Engineering a nanobody against an EthD domain-containing protein

The surface covered by the starting nanobody was a largely helical stretch of an EthD domain-containing protein from Chaetothyriales. It offered nonpolar side chains, exposed backbone around a short loop, and a positively charged lysine.

Target sequence: MSYITMVAYPAVADAKFNLQYYTNNHMQLVTKYWTEYGLLHWRVITFDAGPDGSKPYSVASTMTWKSIEGFQKAMASKSAAELVADLENFSDQPPIFLIGHVAASG

Starting nanobody sequence: QVQLVESGGGLVRTGGSLRLSCAASGSIFNAYIMKWYRQAPGLQREWIATIYSDDEIDYASSVEGRFTGSRENEETVYLYLNNLEPEDTAVYYCEVVVVPLLKTYWGQGTQVTVSS

Here is the predicted structure of the unmutated complex.
């Protein structure tokens, strides 16, 4: 069953995020390194404020994996360390991670 | 809870060799980055090597060429110590980083003593 990961970056005051670098450089490295571990596709989301006017996150990526085992191996690979180190090139805020299985689709 | 067991330490003469092992168990999330450190008496713990899930290994310059790491499987790694010198005398520790949480666990250590 496919496995989903999301990486979301906070929209705190004065947070800086380089969307062009993220999409054109960082996510290209993710594709290059992690396709062999079963990464199927990704999306980058830029958020609007919600109905209450708040915007807790500014940018997220979602990734779909063939399996949790592939994701686990990717995260323990040397390429994971390179991708973590690349964070300083596009974000001054640490992200949160959300991970899980697809429970249903419509 | 991850459990770590190092073994393979002992007494060896200068120029000798040892194989250390580190076995991790007990995690339902069993993709690990496994690292070796050593601590000589009176000194700070020194990073030696990092063994990733793929075939990649990074070494500290102080041991490169003499020490070789390997991974047997998801849960077990080795460190081959060659051309040992008295200055290599230390307790050798395995550290496991459990991804994606980056939670770390340490073993009890295994003593390596190199005699003249």
């Amino acid at each position: 069953m496919s496995y989903i990961t999301m990486v979301a970056y906070p929209a705190v005051a004065d947070a800086k995020f380089n969307l062009q670098y993220y999409t054109n450089n960082h996510m290209q490295l993710v594709t290059k390194y992690w396709t062999e571990y079963g990464l199927l596709h990704w999306r980058v989301i830029t958020f609007d404020a919600g109905p209450d006017g708040s915007k807790p996150y500014s940018v997220a990526s979602t990734m779909t994996w063939k399996s949790i085992e592939g994701f686990q191996k990717a995260m323990a690979s040397k390429s994971a360390a390179e991708l973590v180190a690349d964070l300083e090139n596009f974000s001054d805020q640490p992200p949160i991670f959300l991970i899980g299985h697809v429970a249903a689709s419509g | 809870q991850v459990q770590l067991v190092e073994s393979g330490g002992g007494l060896v003469r200068t120029g000798g060799s040892l194989r250390l092992s580190c076995a991790a168990s007990g995690s339902i999330f069993n993709a690990y980055i496994m690292k070796w450190y050593r601590q000589a008496p009176g000194l700070q713990r020194e990073w030696i090597a990092t063994i990733y899930s793929d075939d990649e290994i990074d070494y500290a310059s102080s041991v490169e060429g003499r020490f070789t790491g390997s991974r047997e499987n998801e849960e077990t790694v080795y460190l081959y110590l060659n051309n040992l010198e008295p200055e290599d005398t230390a307790v050798y520790y395995c550290e496991v980083v459990v991804v994606p949480l980056l939670k770390t666990y340490w073993g009890q250590g295994t003593q390596v003593t190199v005699s003249s």

All structures and binding changes described here were predicted by computation, and none was observed in an experiment. Residues were numbered sequentially along each chain, without an antibody numbering scheme.

At the start, F29 and A31 in the binder's CDR1 loop lay against target Q72, and binder I33 against target A76. In CDR2, S53 and D54 hydrogen-bonded to the target backbone, while Y52, E56 and D58 gathered around target K78. In CDR3, V99 met target M75 and A76, and P100 met target F71. Each variant was made from, and compared with, the best design so far, called the incumbent.

1. The I28V variant showed essentially unchanged predicted binding to the target. Neither isoleucine nor the smaller valine made a lasting contact from this CDR1 position, which probably explained the tolerance. Binder P100 picked up target F97 without evident benefit, and the starting design remained the incumbent.

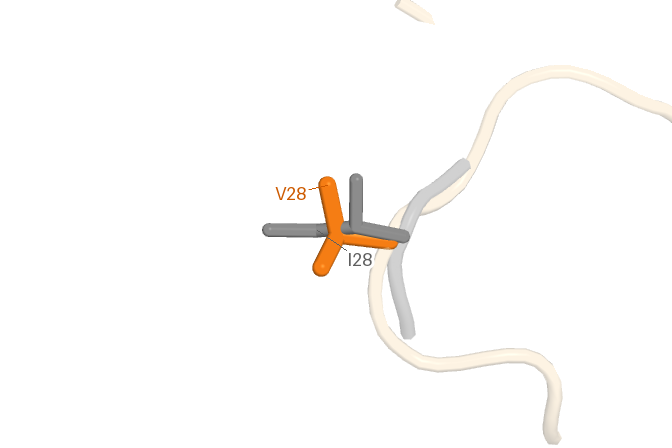
Close-up of I28V, with the old side chain gray and the new one orange; target residues, blue in close-ups, were too distant to be drawn here. Dashes in these pictures mark polar contacts in a single prediction; some don't hold up in repeat predictions, and the text doesn't count them.

2. After Y52H + E56D, the binder was predicted to bind more loosely. In CDR2, Y52 had rested against target S77 and K78, and E56 against the same lysine. Both replacements were smaller and may have covered it less well, but the variant could not be placed reliably on the target, and it was discarded.

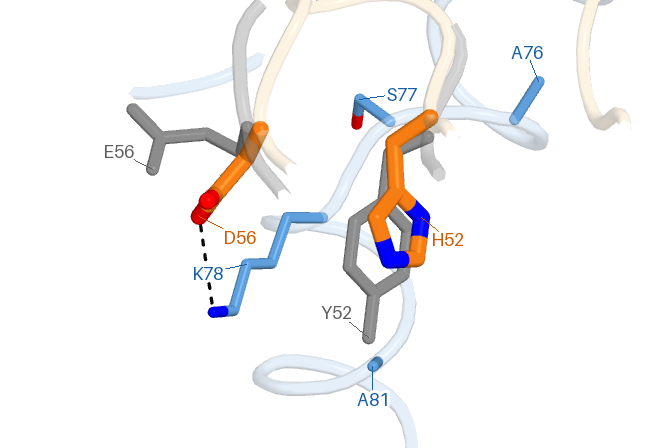
Y52H + E56D beside target A76, S77, K78 and A81.

3. The E56Y + V99A + P100H mutant was expected to bind the target less avidly than the incumbent. It removed an acid beside target K78, trimmed the valine touching target M75 and A76, and replaced the rigid proline on target F71 with a polar ring. No dependable complex emerged to show which change mattered, and none was kept.

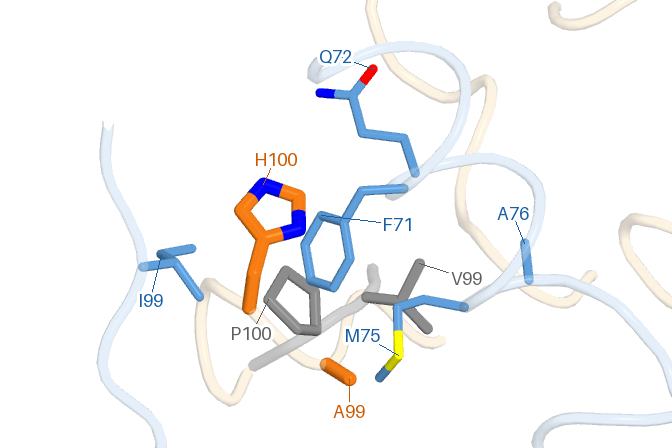
V99A + P100H with target F71, Q72, M75, A76 and I99.

4. Once F29Y + S53N was introduced, the modelled interaction with the target was undermined. The ring against target Q72 gained a hydroxyl, and a longer amide replaced the serine that had bonded to the backbone of target K73, A76 and S77. Either might have disturbed a close fit, but the new binding geometry was uncertain. The incumbent stood.

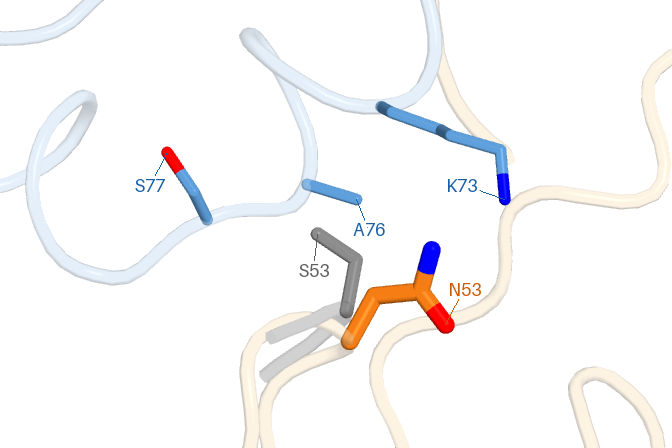
S53N near target K73, A76 and S77.

5. The F29I variant showed greatly improved predicted binding to the target. Whereas phenylalanine had leaned on polar target Q72, isoleucine reached target F71 and the strand residue I99, and its backbone hydrogen-bonded to Q72. The branched aliphatic side chain apparently fitted this hydrophobic patch better than a flat ring. Binder P100 and L101 also gained target F97, although binder S53 lost its side-chain bonds to the backbone of target A76 and S77, and binder V99 left A76. This variant became the incumbent.

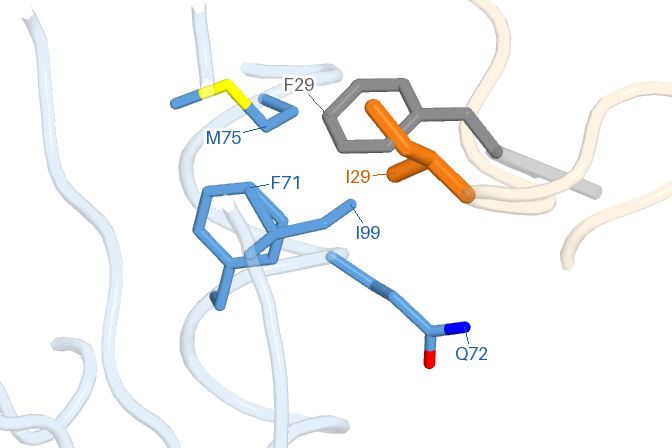
F29I among target F71, Q72, M75 and I99.

6. After S53N, the binder was predicted to bind far more loosely. Serine had touched target K73 and hydrogen-bonded to its backbone. Asparagine did neither, though it kept the packing and main-chain bond with target A76. In this setting the longer side chain seemed unable to align with the K73 backbone, and a new contact between binder P100 and target M75 did not compensate. Serine stayed.

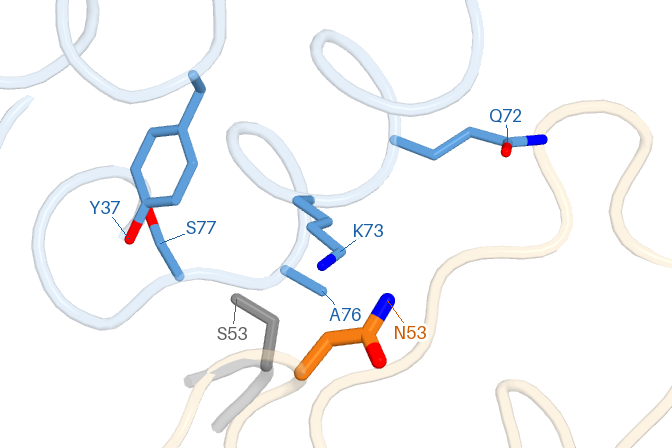
S53N with target Y37, Q72, K73, A76 and S77.

7. The S53N + V99L + L101I mutant was expected to bind the target more avidly than the incumbent. In CDR3, V99 had touched target M75, whereas the longer leucine reached the helical residues A80, A81 and V84. Binder I101 kept its predecessor's contact with target F97, and binder I29 and P100 both gained target M75. This time N53 did bond to the backbone of target K73. Since S53N alone had been harmful, the CDR3 mutations between them appeared to make the difference, perhaps by extending nonpolar contact and reseating the binder. All three passed into the new incumbent.

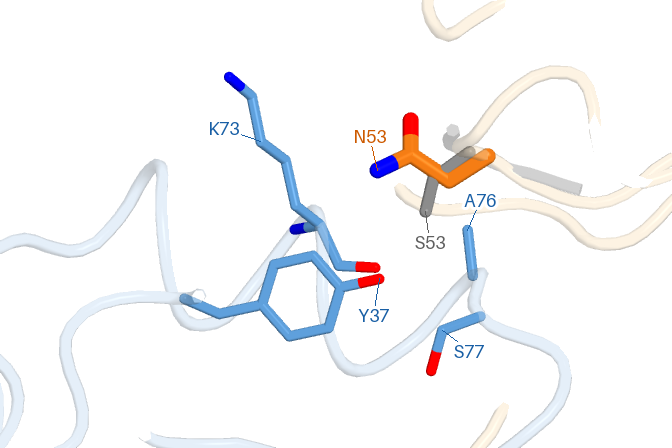
S53N beside target Y37, K73, A76 and S77.

8. Once I29V + I33F + E56M was introduced, the computed interaction was severely undermined. Binder I29 had spanned target F71, Q72, M75 and I99, a reach valine might lack. Phenylalanine added bulk where binder I33 met target A76, and methionine could not keep the salt bridge that binder E56 now made with target K78. Without a reliable structure these explanations remained conjecture, and the variant was dropped.

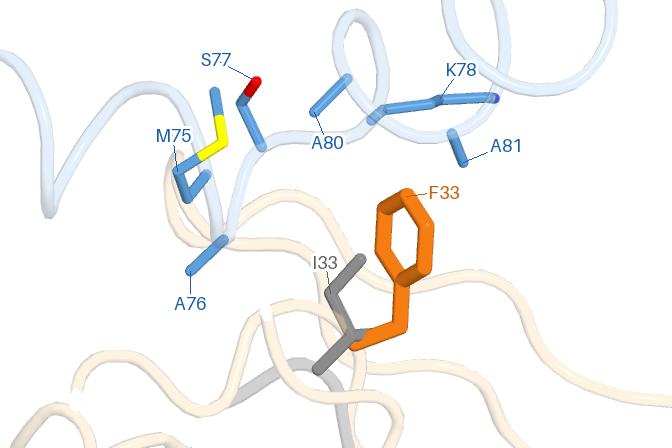
I33F near target M75, A76, S77, K78, A80 and A81.

9. The A31V + E56D + D58E variant showed sharply reduced predicted binding and was set aside. Binder A31 had fitted against target Q72 and M75, while both acids had paired with target K78. Charge was conserved, so crowding at position 31 or the altered reach of the carboxylates was a plausible cause, although the new contacts could not be established.

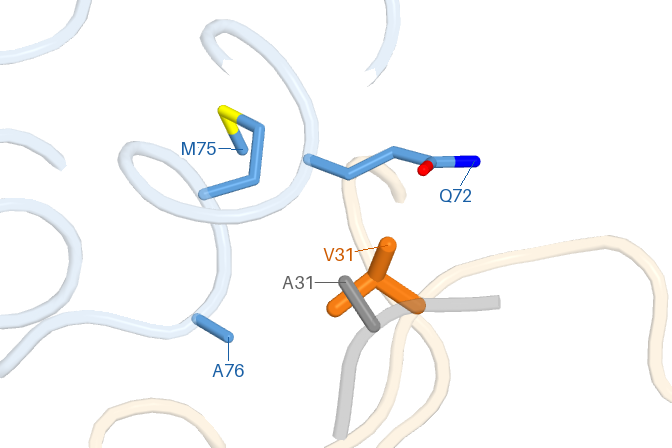
A31V beside target Q72, M75 and A76.

10. After A31G, the binder was predicted to hold the target much more loosely. Alanine's contacts with target Q72 and M75 disappeared, and glycine merely grazed target A76. Binder I29 also lost target F71 and M75, and binder N53 lost its bond to target K73, though binder D54 gained target S77. The methyl group seemed to help seat this version of CDR1, and alanine was retained.

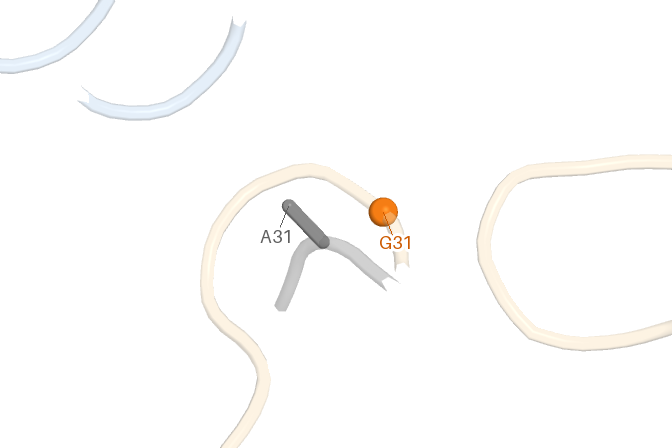
A31G, with no target residue near enough to be drawn.

11. The A31L + Y52P + I101V mutant was expected to bind far less avidly than the incumbent. Leucine added bulk beside target Q72 and M75, and valine shortened the side chain on target F97. Proline removed the aromatic cover of target S77 and K78 and may also have distorted CDR2. The model found no convincing arrangement for this variant, which was rejected.

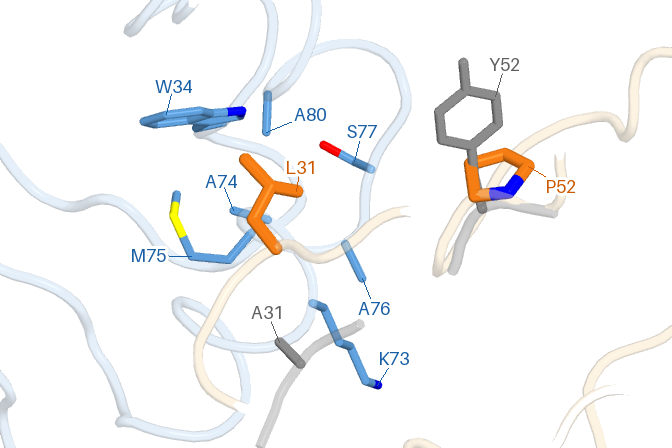
A31L + Y52P with target W34, K73, M75, A76 and S77 among the residues drawn.

12. Once A31H + Y32V was introduced, the modelled interaction was greatly weakened. Histidine touched target Q72 and K73, giving up alanine's contact with M75, while binder position 32 only brushed target A76 before and after. Binder I29 lost target F71 and M75 along with its backbone bond to Q72. The larger histidine may have displaced CDR1, though removing the tyrosine could also have reshaped the loop. Neither mutation was kept.

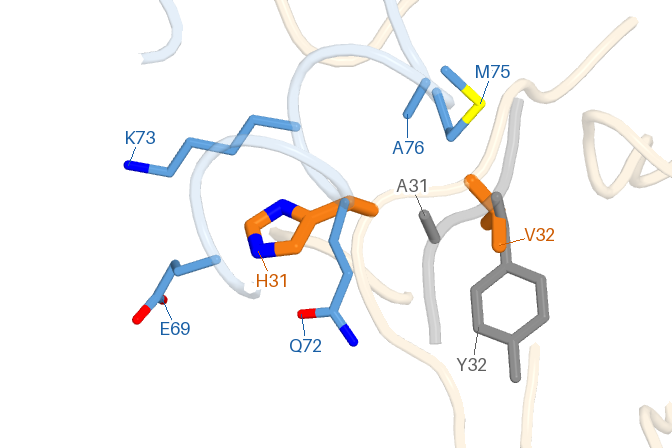
A31H + Y32V near target E69, Q72, K73, M75 and A76.

13. The I29V + E56Y + D58E variant showed much poorer predicted binding. It shortened the side chain lying on target F71, M75 and I99, removed one acidic partner of target K78 and lengthened the other. Both the hydrophobic and the charged regions may have suffered, but the complex was too uncertain to tell. The incumbent was unchanged.

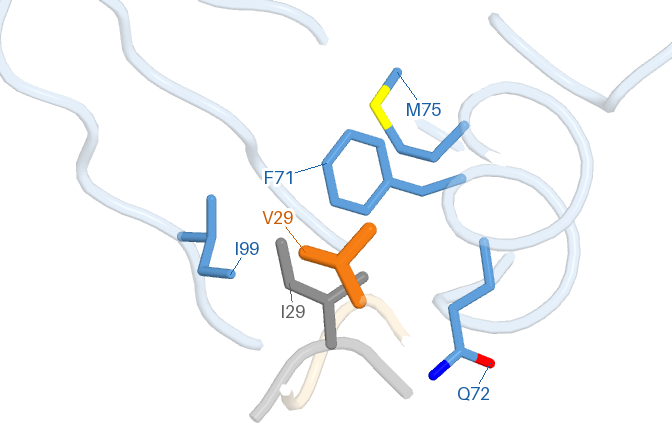
I29V among target F71, Q72, M75 and I99.

14. After A31V + D58R + L99M, the binder was expected to bind far more loosely. Arginine put a positive charge where binder D58 had paired with target K78, inviting repulsion. Valine enlarged the residue facing target Q72 and M75, and flexible methionine replaced the leucine on target A80, A81 and V84. No trustworthy structure separated these effects, and the variant was discarded.

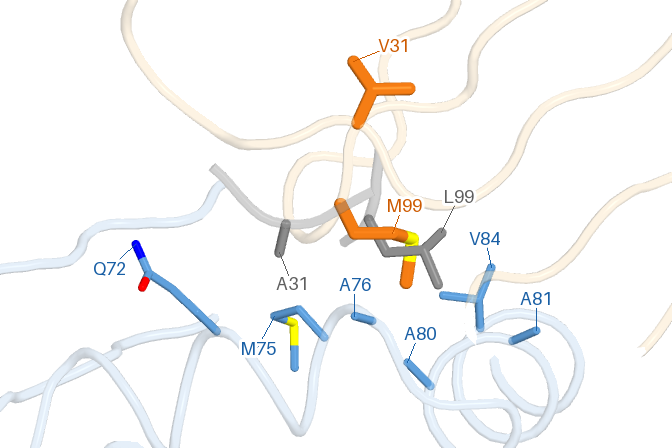
A31V + L99M with target Q72, M75, A76, A80, A81 and V84.

15. The I33L + D54W mutant was predicted to bind much less avidly than the incumbent. Leucine shifted the branch point of the side chain on target A76, and bulky tryptophan replaced an aspartate that hydrogen-bonded to target Y37. Crowding at a polar site was a reasonable guess, but the binding mode was unresolved. Neither mutation was carried forward.

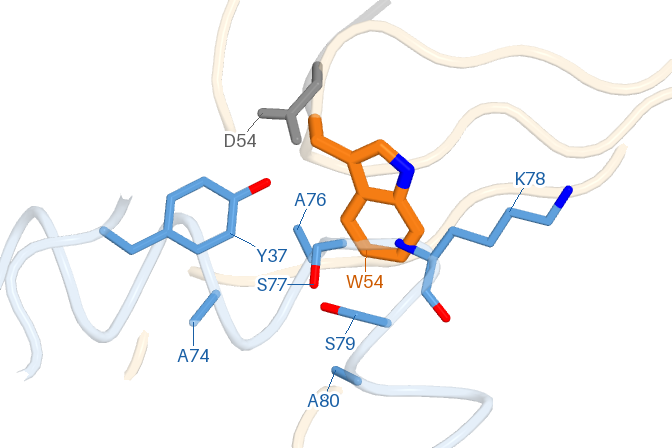
D54W near target Y37, A74 and A76 through A80.

16. Once D58Y + L99N was introduced, the computed interaction was badly undermined. Tyrosine lacked the charge for a salt bridge with target K78, and asparagine offered a polar amide to the nonpolar target residues A80, A81 and V84. Either mismatch could have been costly, though the variant settled into no clear position. The incumbent stood.

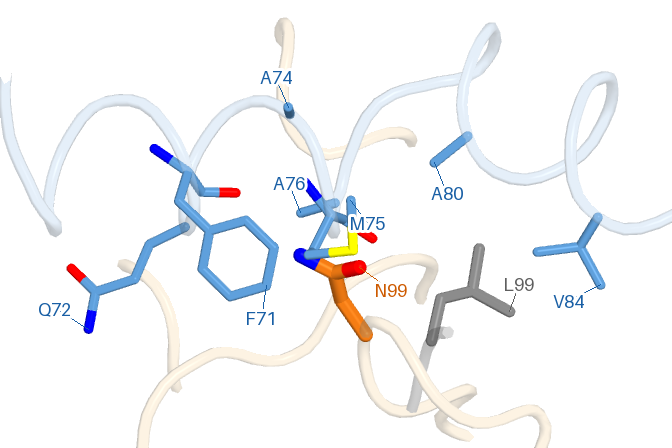
L99N with target M75, A76, A80 and V84 among the residues drawn.

17. The N30G + A31G variant showed improved predicted binding and became the incumbent. Binder N30 had only skimmed target Q72, and A31 had rested on Q72 and M75, whereas both glycines touched this surface lightly. Binder I29 gained target I68 but lost F71, M75 and its backbone bond to Q72. Binder D54 formed a salt bridge with target K73, and binder L99 gained target M75. Because A31G alone had greatly harmed the same incumbent, adding N30G reversed its effect, although N30G was never tested alone. Adjacent glycines may have allowed a backbone conformation that favored these new contacts.

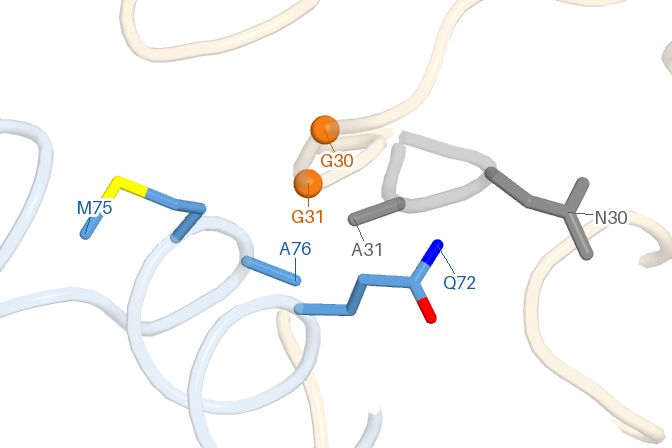
N30G + A31G beside target Q72, M75 and A76.

The best design overall carried F29I + N30G + A31G + S53N + V99L + L101I. It was predicted to bind far better than the starting nanobody, and its interface was modelled with confidence.

Final nanobody sequence: QVQLVESGGGLVRTGGSLRLSCAASGSIIGGYIMKWYRQAPGLQREWIATIYNDDEIDYASSVEGRFTGSRENEETVYLYLNNLEPEDTAVYYCEVVVLPILKTYWGQGTQVTVSS

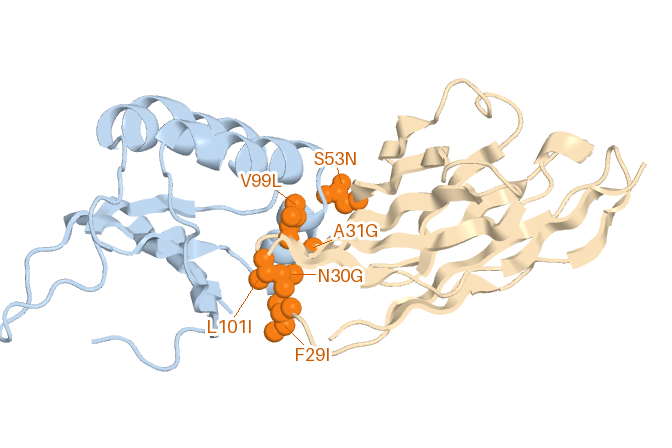
The final complex, with the target pale blue, the binder pale orange and side chains differing from the start shown as orange spheres.

Taken together, the predictions favored aliphatic side chains on the target's nonpolar surface. The clearest case was isoleucine at binder position 29, which finished against target I68, Q72 and I99. Binder L99 covered target M75, A80 and V84, supported by binder P100 on target M75 and F97, binder L102 on target V84, and binder I33 on target A76.

In CDR2, the predictions favored polar partners for the target's backbone and lysines. Binder N53 bonded to target Y37 and the backbone of K73 and A76, but was accepted only alongside V99L + L101I. Binder D54 paired with target K73, while the binder's aromatic Y52 and acidic E56 and D58 surrounded target K78.

The predictions disfavored every variant that altered those partners of K78, shortened binder I29 to valine, or placed anything larger than alanine at binder position 31, although each such mutation came with others. They favored a small residue at position 31, with glycine preferred only when position 30 was also glycine.